A Minibinder for a Bacterial ArsR Family Regulator

Our starting design is a 93-residue minibinder that lays its third and fourth helices against a largely helical surface of the target, a bacterial ArsR family transcriptional regulator.

Target sequence: MDAAASALRALADPSRRRILTVVRDRPVAVGDIAEQVGMSQQAVSHHLRVLRDSGLVTEQRDRTRHLYVVRTDGLSAVREYLDDFWPAHLRALKSAAEASRG

Starting design: SKKKIKKLIENFDPDNLDEFFQRVDLAGDEEAGGGGSPDTVADAVLFRIDVIEELLKYLRKTGDVIAAIDFKFSLIDFLDDLRDEFYEELRNQ

Computed backbone of the complex, before any changes:
């Protein structure tokens, strides 16, 4: 719960979700991320710190560069939480709508 | 309507969720026939729920976890609005 709550707060920011798309399939350096998402390197570095602290990205070193890539287990935890969240809300509304059909 | 749902999902753009929801709303209103009776209100709601359920299945099959998470965050406001509209429409009967 605490880990999932932290990751959910991190993902509420659309800019951080865009950054995750960039670093999903391979490690990417901060400068390349900044170029792809149209943000300053300072802003991207701040977002990456939040994502790392929330368990959603991991840092890899390539000689002198810091590269970032998605942590798949972190994303799966958030997906699992959201998958548990929606069925009850959808079921309740669906049942109410079906019952109102006369 | 399965055909209509399939077409909406084929045109899904994860980078423009507001437009997607607008298209879903328009399609739901067409399916309901635009009346104000309980049956048309329910049909509009049920169509939207059907689209949401099918899109979630589609996103799971494609393995695009980020798009699925993005969509699920956008559902919070959409479903709250849909639920409020549904009960308001029923109350006005």
């Amino acid at each position: 719960m605490d880990a999932a709550a932290s990751a959910l707060r991190a993902l509420a920011d659309p800019s951080r979700r865009r950054i995750l798309t960039v670093v999903r399939d391979r490690p990417v350096a901060v400068g390349d991320i900044a170029e792809q998402v149209g943000m300053s390197q300072q802003a991207v570095s701040h977002h990456l710190r939040v994502l790392r602290d929330s368990g959603l990205v991991t840092e890899q070193r390539d000689r002198t560069r810091h590269l970032y890539v998605v942590r798949t287990d972190g994303l799966s935890a958030v997906r699992e939480y959201l998958d548990d969240f929606w069925p009850a809300h959808l079921r309740a509304l669906k049942s109410a709508a079906e019952a109102s059909r006369g | 309507s399965k055909k209509k749902i399939k077409k909406l999902i084929e045109n899904f753009d994860p980078d423009n969720l507001d437009e997607f929801f607008q298209r879903v709303d328009l399609a739901g209103d067409e399916e309901a026939g635009g009346g104000g009776s309980p049956d048309t209100v329910a049909d509009a709601v049920l169509f939207r729920i059907d689209v949401i359920e099918e899109l979630l299945k589609y996103l799971r099959k494609t393995g695009d976890v980020i798009a699925a998470i993005d969509f699920k965050f956008s559902l919070i406001d959409f479903l709250d609005d849909l639920r409020d509209e549904f009960y308001e429409e029923l109350r006005n009967q």

Binder helix 3 runs along the target from Leu90 to Gly102. Helix 4 reaches from target Leu11 and Arg17, across Trp86, to Ser100, and salt bridges flank the nonpolar contacts. Every structure and outcome here reflects a model's view of the interface, and none is a laboratory measurement.

Each candidate makes one or more replacements in the parent, the best binder so far. We carry them forward only when the prediction improves.

1. We begin with L46Y in helix 3, where the leucine rests against target Lys94, Ala97 and Glu98. Computed against the parent, the replacement is negative for binding. No reliable pose emerges, so we can only suspect that a rigid ring fits poorly here.

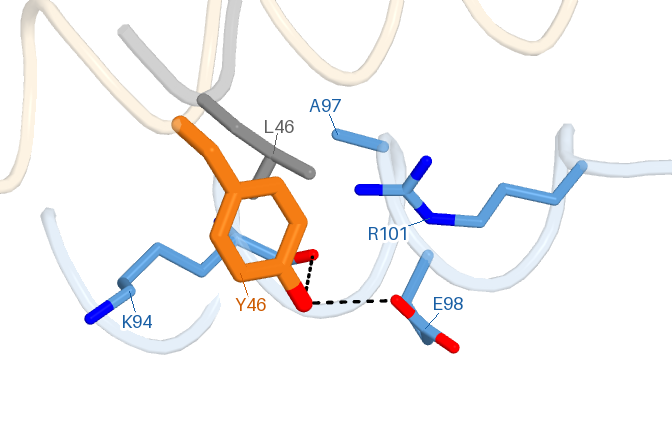
L46Y, with the old side chain in gray, the new one in orange, and target Lys94, Ala97, Glu98 and Arg101 in blue. The close-ups each come from a single predicted structure, whose polar contacts are dashed; the text counts only contacts that most of the models share.

2. Next comes A42L+Y87F. Binder Ala42 in helix 3 meets target Ala97 and Arg101, while Tyr87 in helix 4 grazes target Ala96. Against the parent, this pair is predicted to lose heavily on binding. Its placement is uncertain. Leucine may crowd a space suited to alanine, but we cannot separate the two replacements.

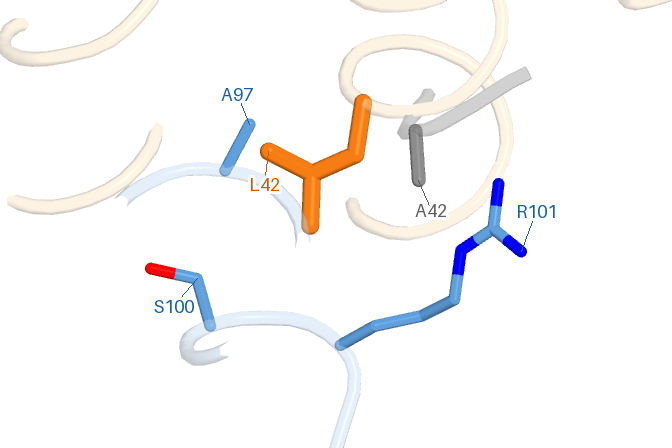
A42L beside target Ala97, Ser100 and Arg101.

3. I69V+F86I alters both ends of helix 4. Ile69 contacts target Leu11, Leu75 and Val78, and binder Phe86 covers target Leu93, Ala96, Ala97 and Ser100. The modelled interface is plausibly as stable as before. The valine meets target Val78 and Arg79, and the new isoleucine keeps the phenylalanine's partners except Ser100. Smaller nonpolar groups seem tolerable together, but the parent stays.

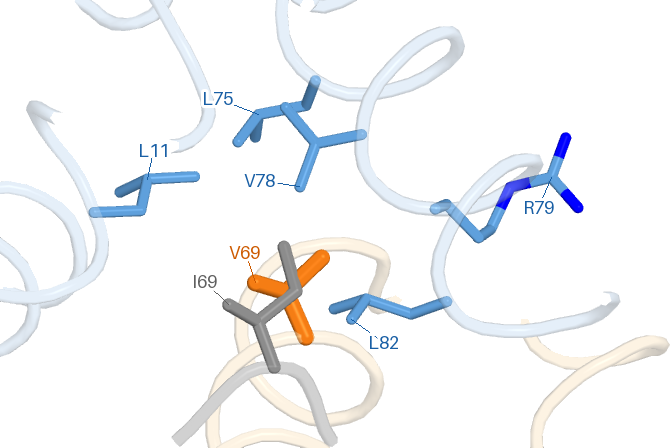
I69V among target Leu11, Leu75, Val78 and Arg79.

4. Now take L79Y, midway along helix 4, where leucine lies against target Trp86 and Leu90. The computed effect on binding is positive, and this becomes the parent. Tyrosine keeps both partners, adds target His89 and Leu93, and hydrogen bonds to the His89 backbone. Its ring probably covers more surface while its hydroxyl anchors it.

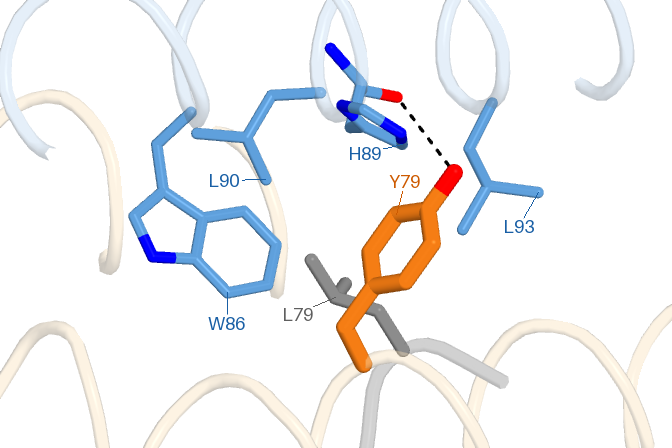
L79Y with target Trp86, His89, Leu90 and Leu93.

5. F73H changes a helix 4 ring surrounded by target Leu8, Leu11, Ala12, Arg17 and Leu82. Predicted binding falls far below the parent's. There is no trustworthy pose to inspect, but a smaller, polar ring is presumably a poor match for this oily patch.

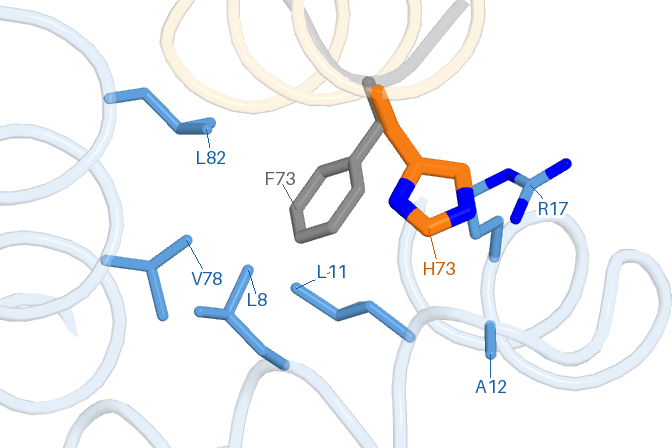
F73H amid target Leu8, Leu11, Ala12, Arg17 and Leu82.

6. With V45T we return to helix 3, where valine touches target Leu93 and Ala97. The predicted interface is about as stable as before, so we keep valine. Threonine holds the same contacts, probably because it has nearly the same branched shape.

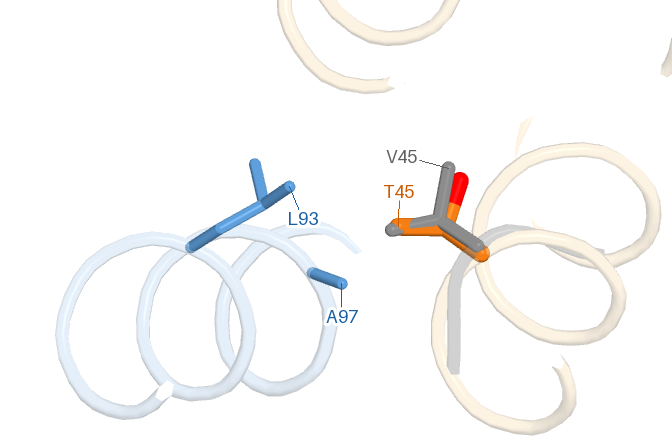
V45T facing target Leu93 and Ala97.

7. K72M replaces a helix 4 lysine that lies across target Leu82 and Trp86 and forms a salt bridge with Asp83. Computed against the parent, it is positive for binding, and we carry it forward. Methionine gives up the salt bridge but touches all three residues, and its backbone retains a hydrogen bond to Trp86. Binder Ala68 and Ile69 also pick up target Arg79. Nonpolar packing seems to be worth more here than the charge pair.

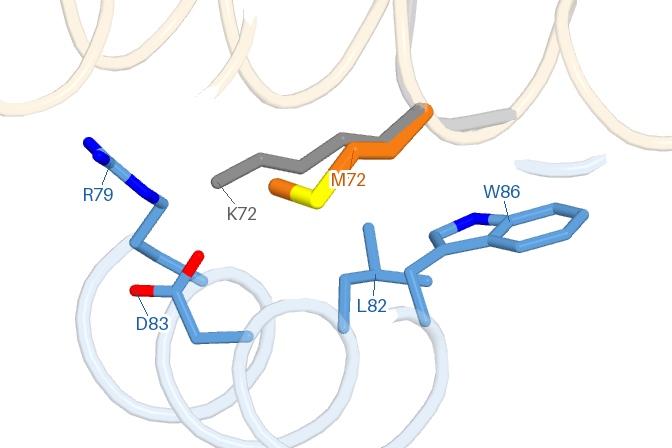
K72M near target Arg79, Leu82, Asp83 and Trp86.

8. Consider L75Y, at a helix 4 leucine whose partner is target Trp86. This candidate is expected to lose to the parent by a wide margin. Tyrosine keeps that contact and reaches target His89 and Leu90, but binder Leu75's distant neighbours suffer: Ile66 and Ile69 leave the target's own Leu75, and binder Ala68 leaves target Arg79. The ring may lever the start of the helix out of position.

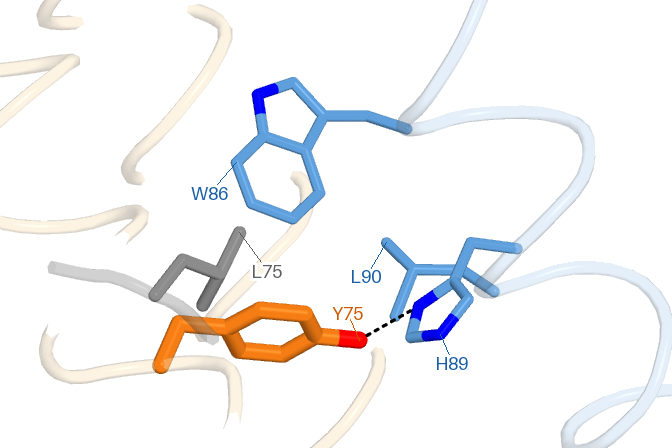
L75Y alongside target Trp86, His89 and Leu90.

9. L75S changes that same leucine on target Trp86. The modelled interface is plausibly less stable. Serine hardly reaches the tryptophan, and the binder shifts, gaining some contacts and shedding others. A small polar group apparently cannot supply the support that leucine gives.

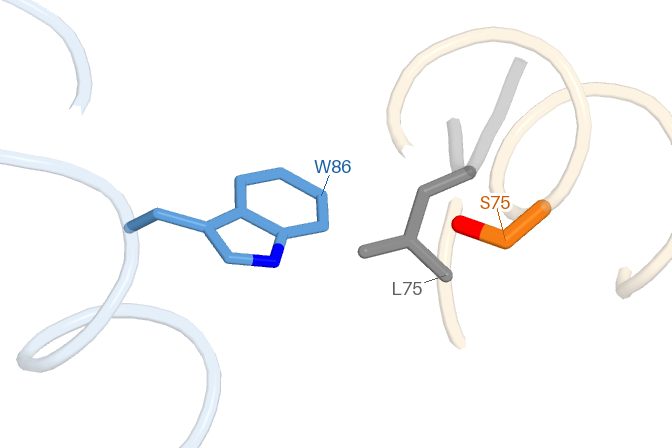
L75S next to target Trp86.

10. L46R+I66L involves both helices. Binder Leu46 touches target Lys94, Ala97 and Glu98, while binder Ile66 meets target Leu20, Arg24, Val70 and Leu75. The computed outcome is positive for binding, and both replacements enter the parent. Arginine lies along target Lys94 and forms a salt bridge with Glu98, and the new leucine settles on target Leu20 and Thr21. The gain could come from the charge pair, the repacking, or both.

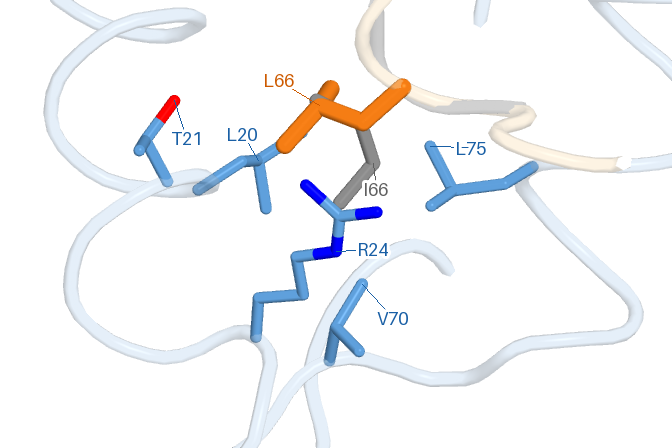
I66L with target Leu20, Thr21, Arg24, Val70 and Leu75.

11. Y79E replaces the tyrosine spanning target Trp86, His89, Leu90 and Leu93. Against the parent, we see a large predicted loss of binding. Glutamate finds no lasting contact, and the hydrogen bond to His89 goes too. A charged group probably suits this mostly nonpolar surface less than either tyrosine or leucine.

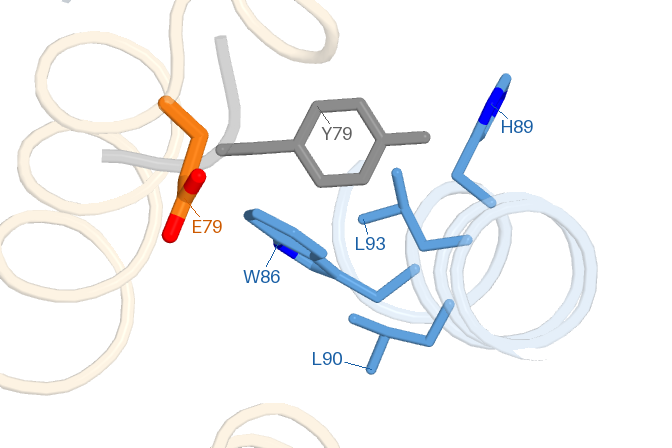
Y79E and target Trp86, His89, Leu90 and Leu93.

12. L75F revisits the binder leucine resting on target Trp86. The computed interface is much less stable. Phenylalanine adds target Leu90, but binder Met72 loses target Asp83, and the backbone of binder Leu59 loses its hydrogen bond to target Arg79. Since tyrosine fares similarly, ring bulk is a likelier problem than the hydroxyl.

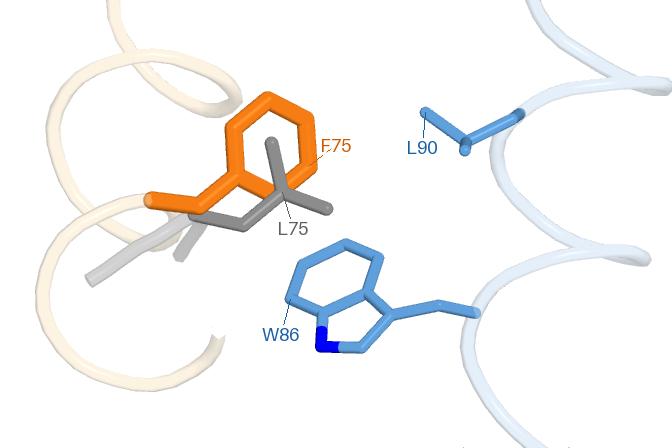
L75F beside target Trp86 and Leu90.

13. P38V sits early in helix 3, where proline touches target Arg101. Computed against the parent, it is flat for binding and is set aside. Valine only brushes target Ser100, while binder Asp39 trades its backbone hydrogen bond to target Arg101 for a salt bridge. This edge seems able to rearrange at little cost.

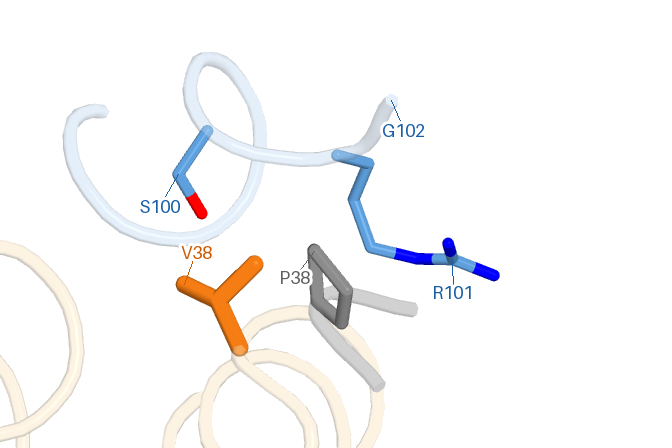
P38V near target Ser100, Arg101 and Gly102.

14. I69M changes an isoleucine now nestled among target Leu11, Leu75, Val78, Arg79 and Leu82. It is predicted to lose badly to the parent on binding. Methionine keeps all but Arg79, while binder Leu59 and Met72 lose their links to target Arg79 and Asp83, respectively. These changes hardly explain so large a drop, though the earlier valine result suggests a preference for compact, branched shapes.

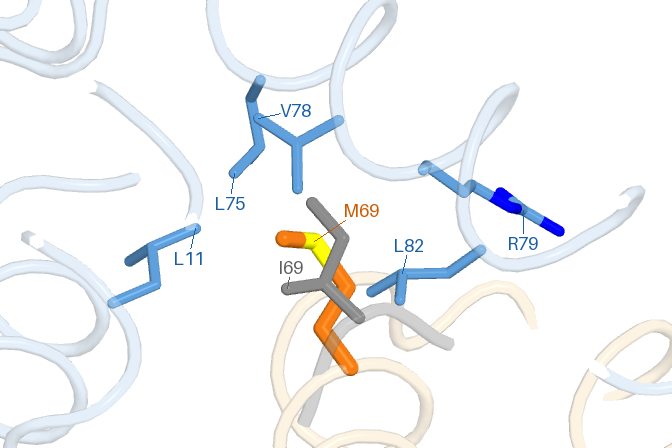
I69M among target Leu11, Leu75, Val78, Arg79 and Leu82.

15. In R46L+S74E, we replace the arginine paired with target Glu98 and a helix 4 serine that skims target Arg17. The modelled interface is plausibly just as stable, so the parent stands. Leucine recovers its original contacts, and glutamate forms a salt bridge with Arg17. One bridge may offset the other, or neither may matter much.

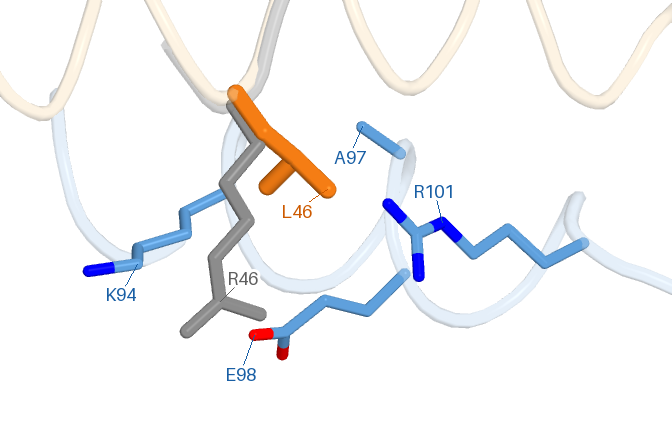
R46L facing target Lys94, Ala97, Glu98 and Arg101.

16. A68P changes an alanine lying against target Arg79. The computed effect on binding is neutral, and alanine stays. Proline preserves the contact, and the backbone of binder Asp64 gains a hydrogen bond to that arginine. Proline is probably tolerated because it sits near the start of helix 4, where it disrupts little helical hydrogen bonding.

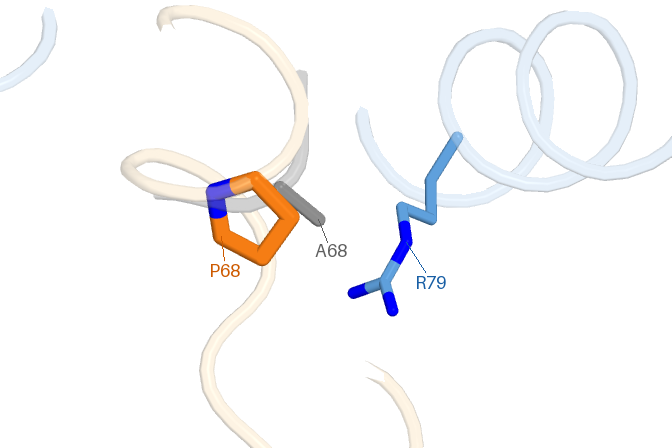
A68P next to target Arg79.

17. L66G replaces the helix 4 leucine on target Leu20 and Thr21. Its expected binding is far weaker than the parent's. Glycine makes only glancing contact with target Arg24. Unlike leucine or isoleucine, it likely leaves the patch uncovered, and it may also loosen the helix.

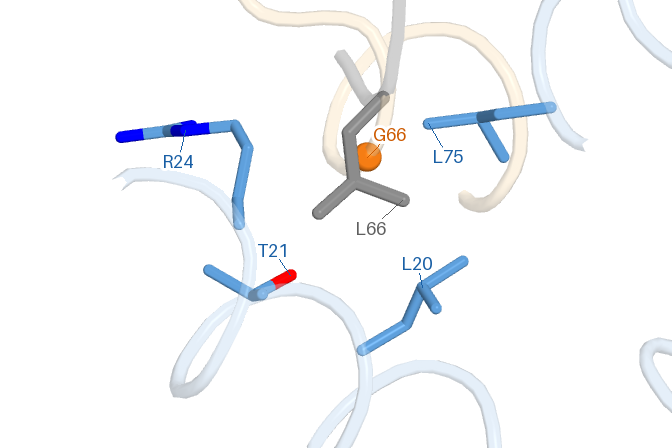
L66G with target Leu20, Thr21, Arg24 and Leu75.

The best design overall carries L46R+I66L+K72M+L79Y. Its interface is modelled with confidence, and its predicted binding is far better than that of the start.

Final design: SKKKIKKLIENFDPDNLDEFFQRVDLAGDEEAGGGGSPDTVADAVRFRIDVIEELLKYLRKTGDVLAAIDFMFSLIDFYDDLRDEFYEELRNQ

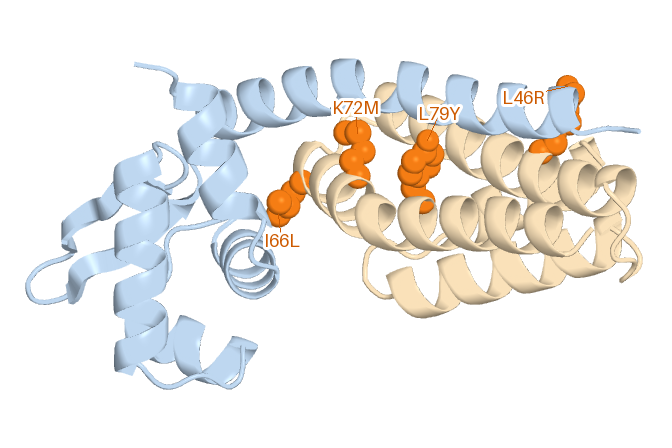
The final complex, with the target in pale blue, the binder in pale orange, and side chains that differ from the start as orange spheres.

So what does this target want? The predictions favor a largely nonpolar face on binder helix 4: leucine at 66, a branched side chain such as isoleucine at 69, and phenylalanine at 73. Around target Trp86, they favor binder Met72, Leu75 and Tyr79, with the tyrosine also bonding to the target backbone. On helix 3, they support keeping Ala42 and using arginine or leucine at 46, although the evidence for alanine and arginine comes from paired replacements. Binder positions 38, 45 and 68 allow some latitude.

The predictions argue against glycine at 66, methionine at 69, histidine at 73, serine at 75 and glutamate at 79. They also disfavor the aromatic rings tried at 46 and 75. Position 75 shows why touching more of the target is not enough: a larger side chain can gain neighbours while contacts elsewhere slip away.